Side-chain substitutions in a minibinder for an anti-anti-sigma factor

The target was an anti-anti-sigma factor from Actinophytocola.

Target sequence: MSRNTRRAVVRRESAHQHFSVLQIHERDDLEKIHPIGEIDLYTAPMLRDAIADTERRQVPNVLVDMSEVPFLALVGVQVLREANERSTDEHRRLALVAPTHPVRRVLTLTEVTDELEIYVTLPNAMSALTRV

Starting binder sequence: MSKKEEILEKIKEFALEKLDEYSGNENEIEEIKKEIREAKTLRELYEAIRKLIRVYNSDPDDDSLLLVIQGIYLKQGELTADEPEVLEED

Predicted structure:
């Protein structure tokens, strides 16, 4: 399959916590943001910056893939909440893939599960974010 | 004492206080508390906190431990809000 070989990847890294954020152009109308590592006070700005970049480019569908995030601090939840509010205001779509229980637990306890579009698996999220 | 050292000691004091109040996983927690007490840099402190994250991830319904870990990050943010450069380099 050549789908992955056509996508652009932007990488930001933090030496402090060995954290990175990949931005992957999945489709003309969909970009995936893929943080790798713990999301905390040090690293949440990198996630915010990746999302802001998609907002400047007016990407209509943004998917945040949390599958390689072993821990989500409250500052990261706030980044996601604020990004979702902006997307709603601008008629763009933001969704999360949160396959791990620790991340879903934080999202549940902070009550953002009713505000955010959250999927357990990447295929389900990709299917939901079709241009239909 | 430097600003960075002062912030480090305040975070350590807070973390140890919260872990003293926490019940569960006593052997692992006591080893982590020792690492927190002995940490000389913010990096060493965050390596100990990552071990707390591993303990939490082994039983992720443990809301008490989750709140301890989240509280430590909130305390750090409170202490560094005006000078985020303190978080750079050890």
């Amino acid at each position: 399959m050549s789908r992955n070989t056509r996508r652009a990847v932007v990488r930001r890294e933090s030496a402090h916590q060995h954290f990175s954020v990949l931005q992957i152009h999945e489709r003309d109308d969909l970009e995936k943001i893929h943080p790798i590592g713990e999301i905390d006070l040090y690293t949440a700005p990198m996630l915010r910056d990746a999302i802001a970049d998609t907002e400047r480019r007016q990407v209509p569908n943004v998917l945040v893939d949390m599958s390689e995030v072993p821990f989500l601090a409250l500052v990261g939840v706030q980044v996601l909440r604020e990004a979702n509010e902006r997307s709603t205001d601008e008629h763009r779509r933001l969704a999360l893939v949160a396959p791990t229980h620790p991340v879903r637990r934080v999202l549940t306890l902070t009550e953002v599960t009713d505000e955010l579009e959250i999927y357990v698996t990447l295929p389900n999220a990709m299917s939901a974010l079709t241009r239909v | 004492m430097s600003k960075k050292e002062e912030i480090l000691e305040k975070i350590k004091e807070f973390a140890l206080e919260k872990l003293d109040e926490y019940s569960g996983n006593e052997n692992e927690i006591e080893e982590i508390k020792k690492e927190i007490r002995e940490a000389k840099t913010l990096r060493e402190l965050y390596e100990a906190i990552r071990k707390l994250i591993r303990v939490y991830n082994s039983d992720p319904d443990d809301d008490s431990l989750l709140l301890v870990i989240q509280g430590i990050y909130l305390k750090q943010g409170e202490l560094t809000a005006d000078e985020p450069e303190v978080l750079e380099e050890d």

All structures and effects on binding described here were computed, and none has been tested experimentally.

The first mutant put glycine in place of binder Gln70 and methionine in place of Leu87. Gln70 had rested against target Phe71, Ala73 and Leu74 and hydrogen bonded to the backbone of Leu72 and Leu74, while Leu87 lay on target Leu41 and Tyr42. The substitutions sharply reduced predicted affinity, and the starting binder remained the working design. No reliable bound arrangement emerged. Glycine cannot make glutamine's side-chain bonds and tends to loosen helices, though methionine may have contributed.

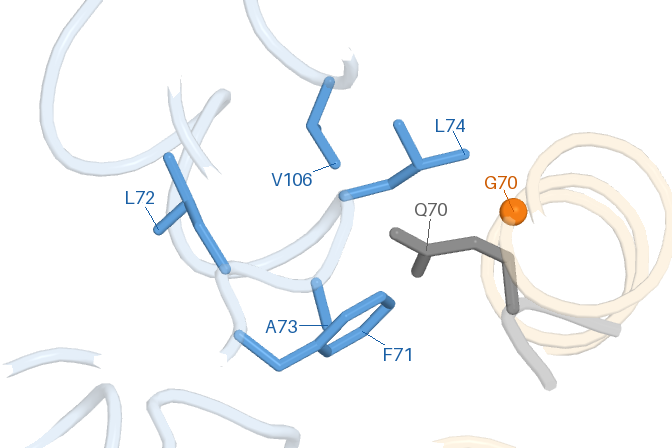
Glycine in place of Gln70 near target Phe71, Leu72, Ala73 and Leu74, with the old side chain gray, the new one orange and target residues blue. Each close-up shows one of several predicted models, with close polar atoms joined by dashes; the text follows the consensus of the predictions, so the two can differ.

Next came alanine in place of Ile69 and serine in place of Tyr73, in the binder's fourth helix. Both had touched target Phe71, and Tyr73 also met Asp40 and Ala73. In this binder, the pair reduced predicted binding and was dropped. The model could not place the binder confidently, perhaps because smaller side chains left the phenylalanine ring poorly covered.

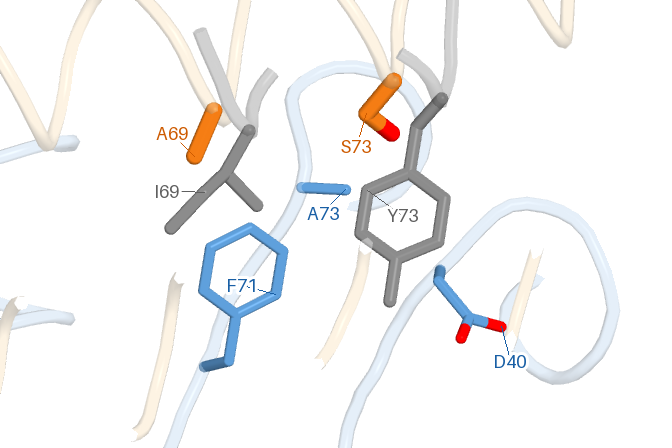
Alanine in place of Ile69 and serine in place of Tyr73, with target Asp40, Phe71 and Ala73.

Another mutant had arginine in place of Gln70 and tryptophan in place of Tyr73, both neighbors of target Phe71 and Ala73. Checked in silico, it looked like a major downgrade. Its docking was uncertain, and either larger side chain could have crowded the interface.

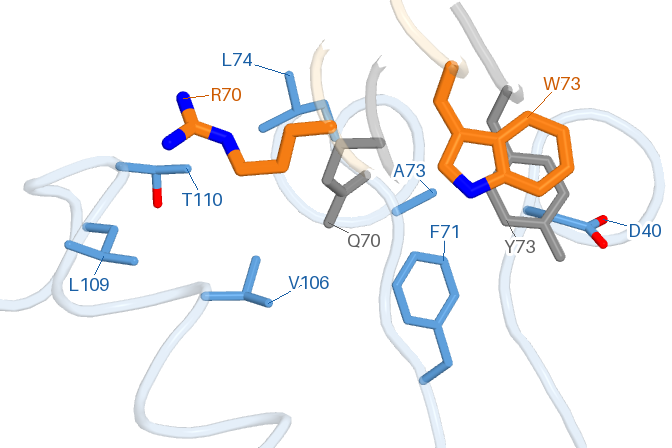
Arginine in place of Gln70 and tryptophan in place of Tyr73, near target Asp40, Phe71, Ala73 and Leu74.

Arginine in place of Gln70 was then tried alone, replacing the amide that bonded to the target backbone. The predicted outcome was a greatly destabilized complex, again without a dependable pose, so arginine did not need tryptophan to do harm. A long, charged side chain probably could not reproduce glutamine's bonding in these largely nonpolar surroundings.

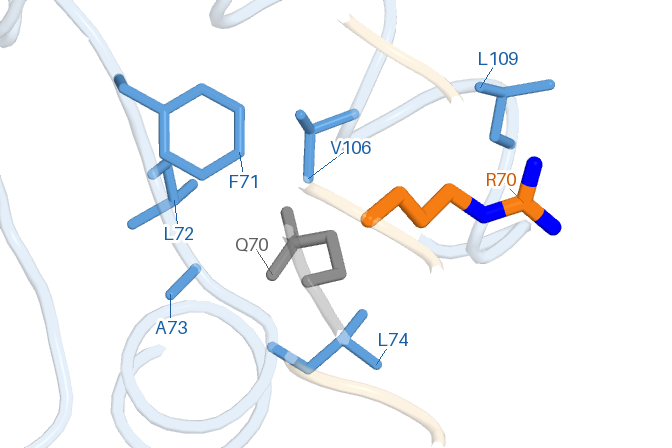
Arginine in place of Gln70, beside target Phe71, Leu72, Ala73 and Leu74.

Isoleucine was examined in place of binder Leu66, which had nestled against target Phe71 and Val106. Modeled binding was diminished, so leucine stayed. Isoleucine kept Val106 but traded Phe71 for Leu109, and binder Asp61 lost its hydrogen bond to target His101. Branching closer to the backbone apparently changed the fit.

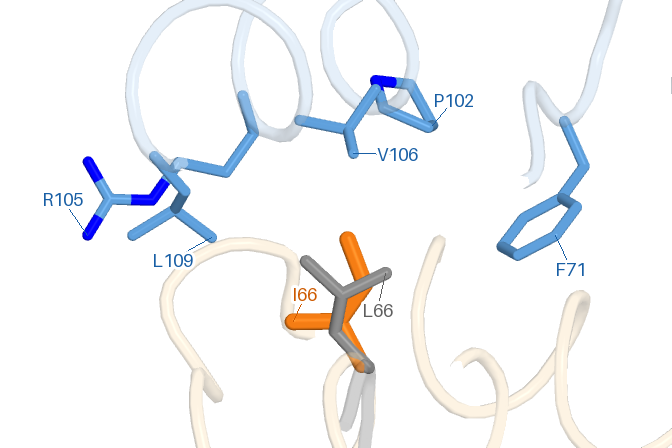
Isoleucine in place of Leu66, with target Phe71, Val106 and Leu109.

The next mutant combined aspartate in place of Asn57, which hydrogen bonded to the backbone of target Pro70, with isoleucine in place of binder Leu74, which touched the target's own Leu74. When these entered the working design, predicted binding weakened, and neither was kept. Isoleucine preserved its contact, but aspartate only grazed target Pro102, while binder Pro60 and Leu66 slipped off Pro102 and Val106, respectively. Aspartate cannot donate a hydrogen bond to a backbone carbonyl, a plausible part of the loss.

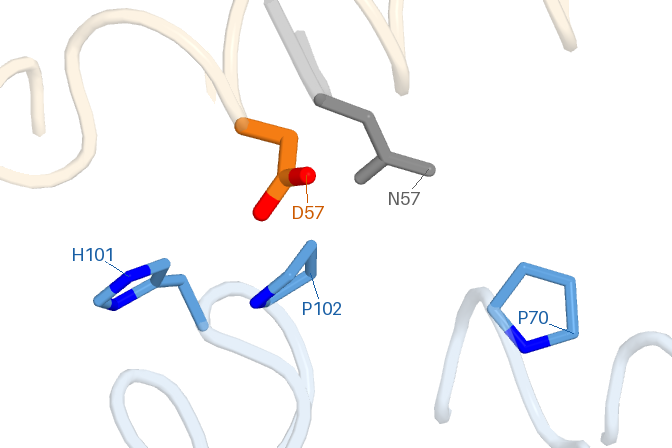
Aspartate in place of Asn57, near target Pro70, His101 and Pro102.

Lysine in place of binder Thr41 and aspartate in place of Glu44 altered a loop and the adjoining third helix, where neither residue had steadily touched the target. The substitutions greatly enhanced predicted affinity, and this mutant became the working design. The new residues made no steady contact either, but binder Tyr46 and Tyr73 gained hydrogen bonds to target Asp40, and Tyr46 also settled against Gln17. One or both changes may have adjusted how the helix sat.

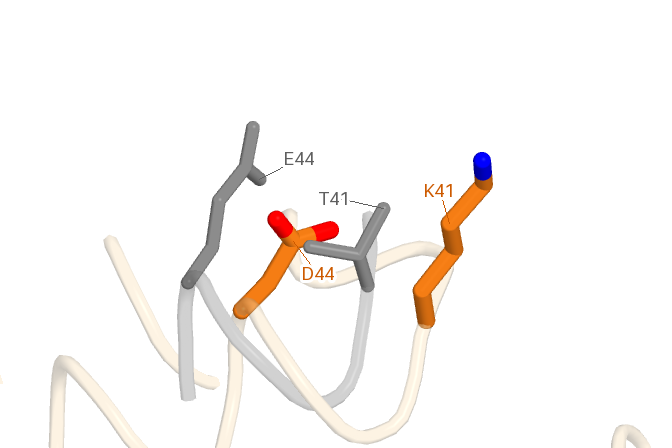
Lysine in place of Thr41 and aspartate in place of Glu44, with no target residue close enough to draw.

Tryptophan in place of Leu66 and isoleucine in place of Gln70 followed, at positions that had met target Phe71 and Val106, and the backbone around Leu72, respectively. In this binder, they severely reduced predicted binding and were discarded. No convincing pose was found. Tryptophan may have been too bulky, and isoleucine had no amide for the target backbone.

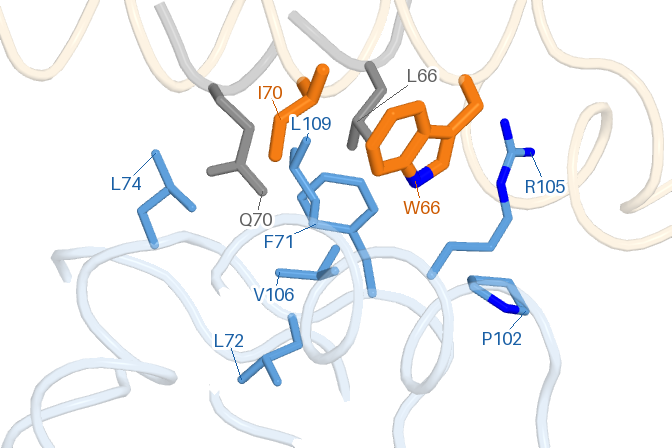
Tryptophan in place of Leu66 and isoleucine in place of Gln70, near target Phe71, Leu72, Leu74 and Val106.

Aspartate in place of Asn57, the partner of target Pro70, returned alongside isoleucine in place of Pro60, a loop residue lying on target His101 and Pro102. In silico, this looked like a steep downgrade. Aspartate again lacked the backbone bond, isoleucine held only His101, and binder Tyr46 lost target Gln17 and Asp40. Losing both an amide and proline's rigidity may have shifted the binder, though their effects could not be separated.

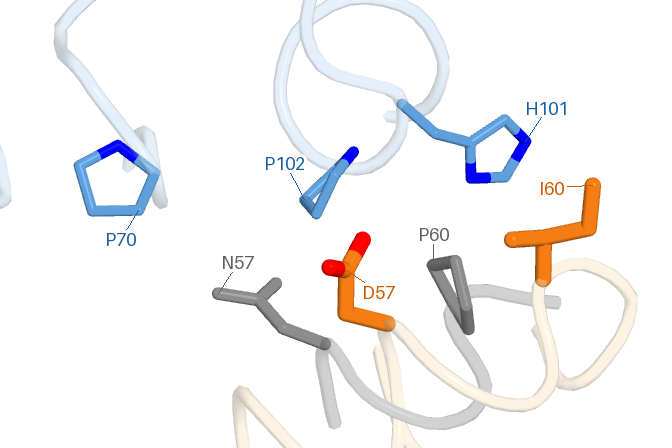
Aspartate in place of Asn57 and isoleucine in place of Pro60, with target Pro70, His101 and Pro102.

Next were lysine in place of Arg43, which leaned on target His16, and glutamine in place of Asp61, which hydrogen bonded to target His101. The computed outcome was a less stable complex, and both were set aside. Lysine still reached His16, but glutamine merely brushed His101, suggesting that the shorter, acidic aspartate suited that histidine better.

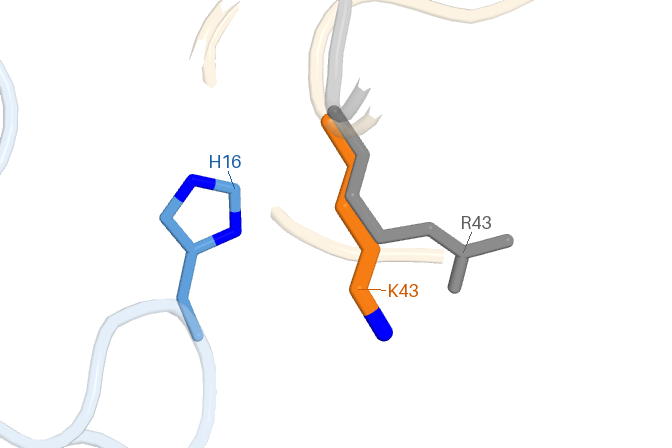
Lysine in place of Arg43, beside target His16.

Leucine in place of Tyr46 was examined with isoleucine in place of Leu66. Tyr46 had touched target Tyr42 and bonded to Asp40 and the Gln17 backbone, while Leu66 met Phe71 and Val106. Predicted binding was greatly diminished. The new leucine kept only Tyr42, and isoleucine again swapped Phe71 for Leu109. Losing tyrosine's hydroxyl probably added to the cost already seen with isoleucine.

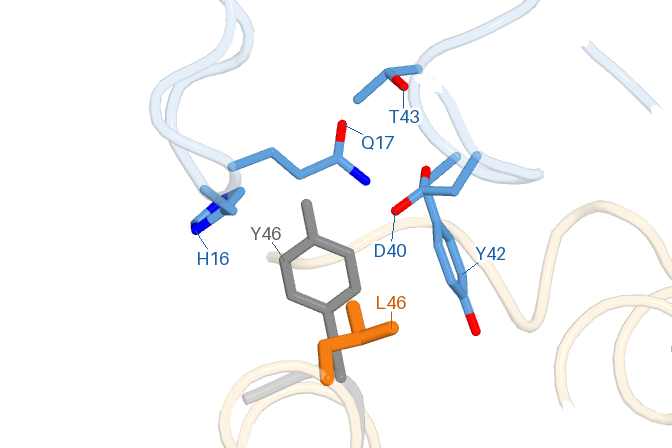
Leucine in place of Tyr46, near target Gln17, Asp40 and Tyr42.

Asparagine in place of binder Glu83 changed a loop position with no lasting target contact. When it was introduced, predicted binding was essentially unchanged, and the working design stood. Asparagine also stayed clear of the target, and binder Gln76 lost contact with target Tyr42 at little apparent cost.

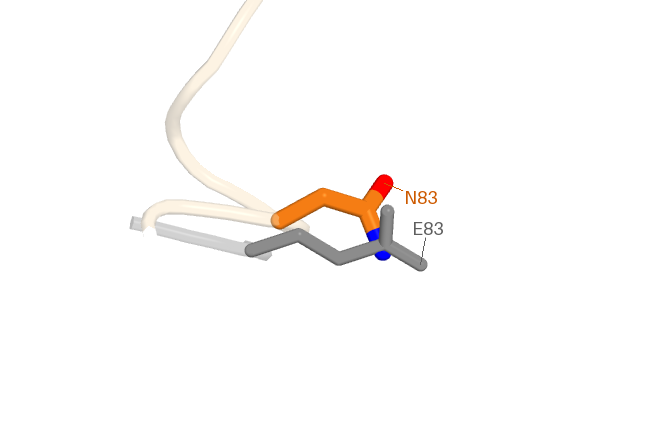
Asparagine in place of Glu83, with no target residue close enough to draw.

Tyrosine in place of binder Gly77 added a ring where the fourth helix had only skimmed target Leu41. The substitution reduced predicted affinity and was not kept. Tyrosine did lie against Leu41, so the contacts left the decline unexplained.

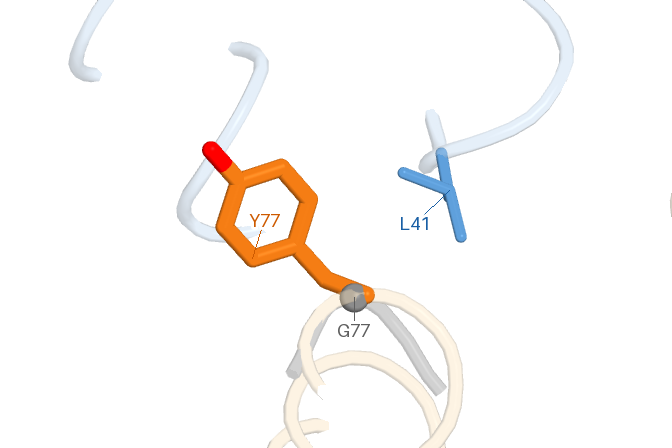
Tyrosine in place of Gly77, beside target Leu41.

Leucine then went in place of binder Ile53, a third-helix residue resting on target Phe71. In this binder, it markedly reduced predicted binding. Leucine still touched Phe71, but binder Tyr56 lost that ring, Asn57 lost its bond to target Pro70, and Pro60 left target Pro102. Isoleucine's shape seemed to hold its neighbors in register.

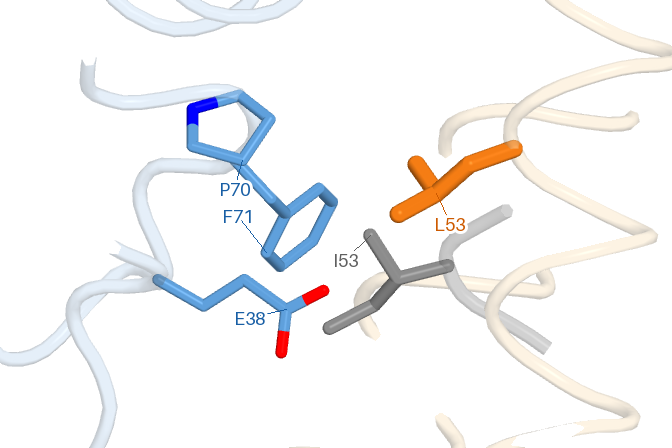
Leucine in place of Ile53, with target Glu38, Pro70 and Phe71.

Tryptophan in place of binder Ile69 enlarged another side chain touching target Phe71. Checked computationally, it looked like a large downgrade, with no trustworthy docking. Together with the earlier alanine-containing mutant, this suggested room for a medium-sized nonpolar residue.

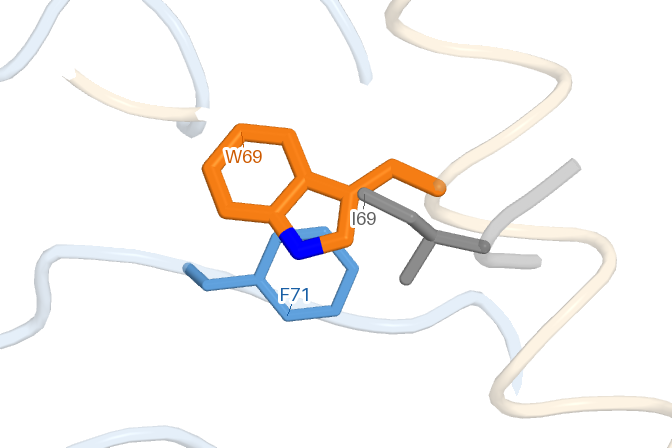
Tryptophan in place of Ile69, beside target Phe71.

Threonine in place of binder Ile11 altered a first-helix position without steady target contact. The predicted outcome was a more stable complex, and this became the working design. Threonine made no steady contact itself, but binder Arg43 gained a hydrogen bond to the backbone of target Ala15, and Tyr46 exchanged target Gln17 for packing and a hydrogen bond with His18. Binder Tyr73 and Glu89 lost target Ala73 and His16, respectively. The benefit was presumably indirect, perhaps through altered helix packing.

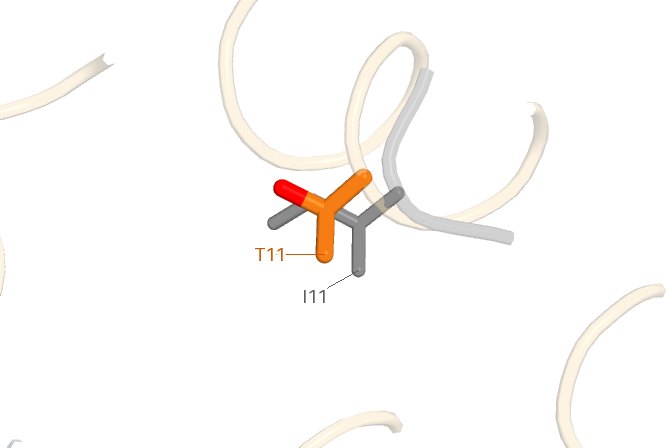
Threonine in place of Ile11, with no target residue close enough to draw.

Threonine was also examined in place of binder Ile49, a third-helix residue with no persistent target contact. Predicted binding was enhanced, and the substitution was carried forward. Threonine likewise stayed off the target, while binder Glu89 gained a contact with target Ala15, too little to explain the result clearly.

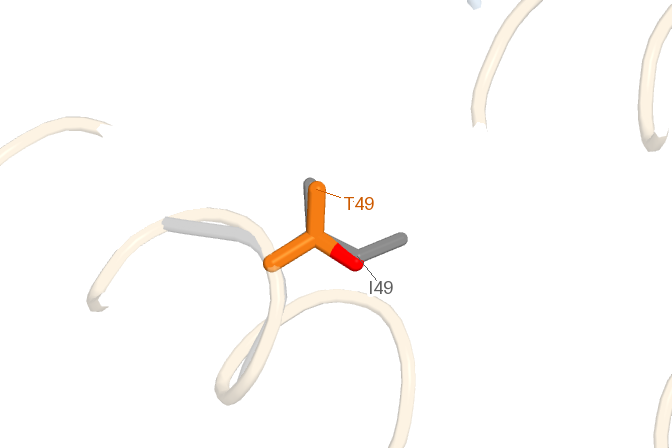
Threonine in place of Ile49, with no target residue close enough to draw.

That mutant was the best overall, carrying Thr11, Lys41, Asp44 and Thr49. Its interface was confidently modeled, and its predicted binding was far better than the starting binder's.

Final binder sequence: MSKKEEILEKTKEFALEKLDEYSGNENEIEEIKKEIREAKKLRDLYEATRKLIRVYNSDPDDDSLLLVIQGIYLKQGELTADEPEVLEED

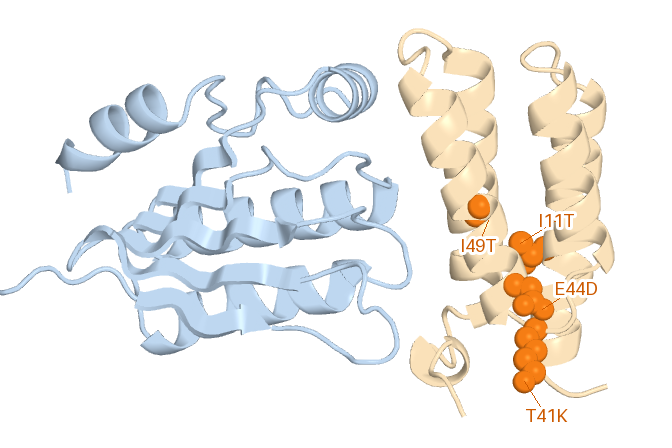
The final complex, with the target pale blue, the binder pale orange and side chains that differ from the start as orange spheres.

For this target, the predictions favored surrounding Phe71 with closely fitting nonpolar side chains: binder Ile53, Leu66 and Ile69, joined by the Tyr73 ring. They favored amides at binder positions 57 and 70 for the target backbone at Pro70, Leu72 and Leu74, tyrosines at 46 and 73 for target Asp40, and Pro60 and Asp61 beside target His101, although much of that evidence came from paired substitutions. Salt bridges from binder Arg50 to target Glu38 and Asp63 to target Arg105 persisted but were never varied.

The predictions disfavored arginine at binder position 70, bulky rings at 69 or 77, and even leucine–isoleucine swaps at 53 or 66. Every predicted gain came from positions without steady target contact, so the modeling favored preserving the contact residues and adjusting the structure that held them.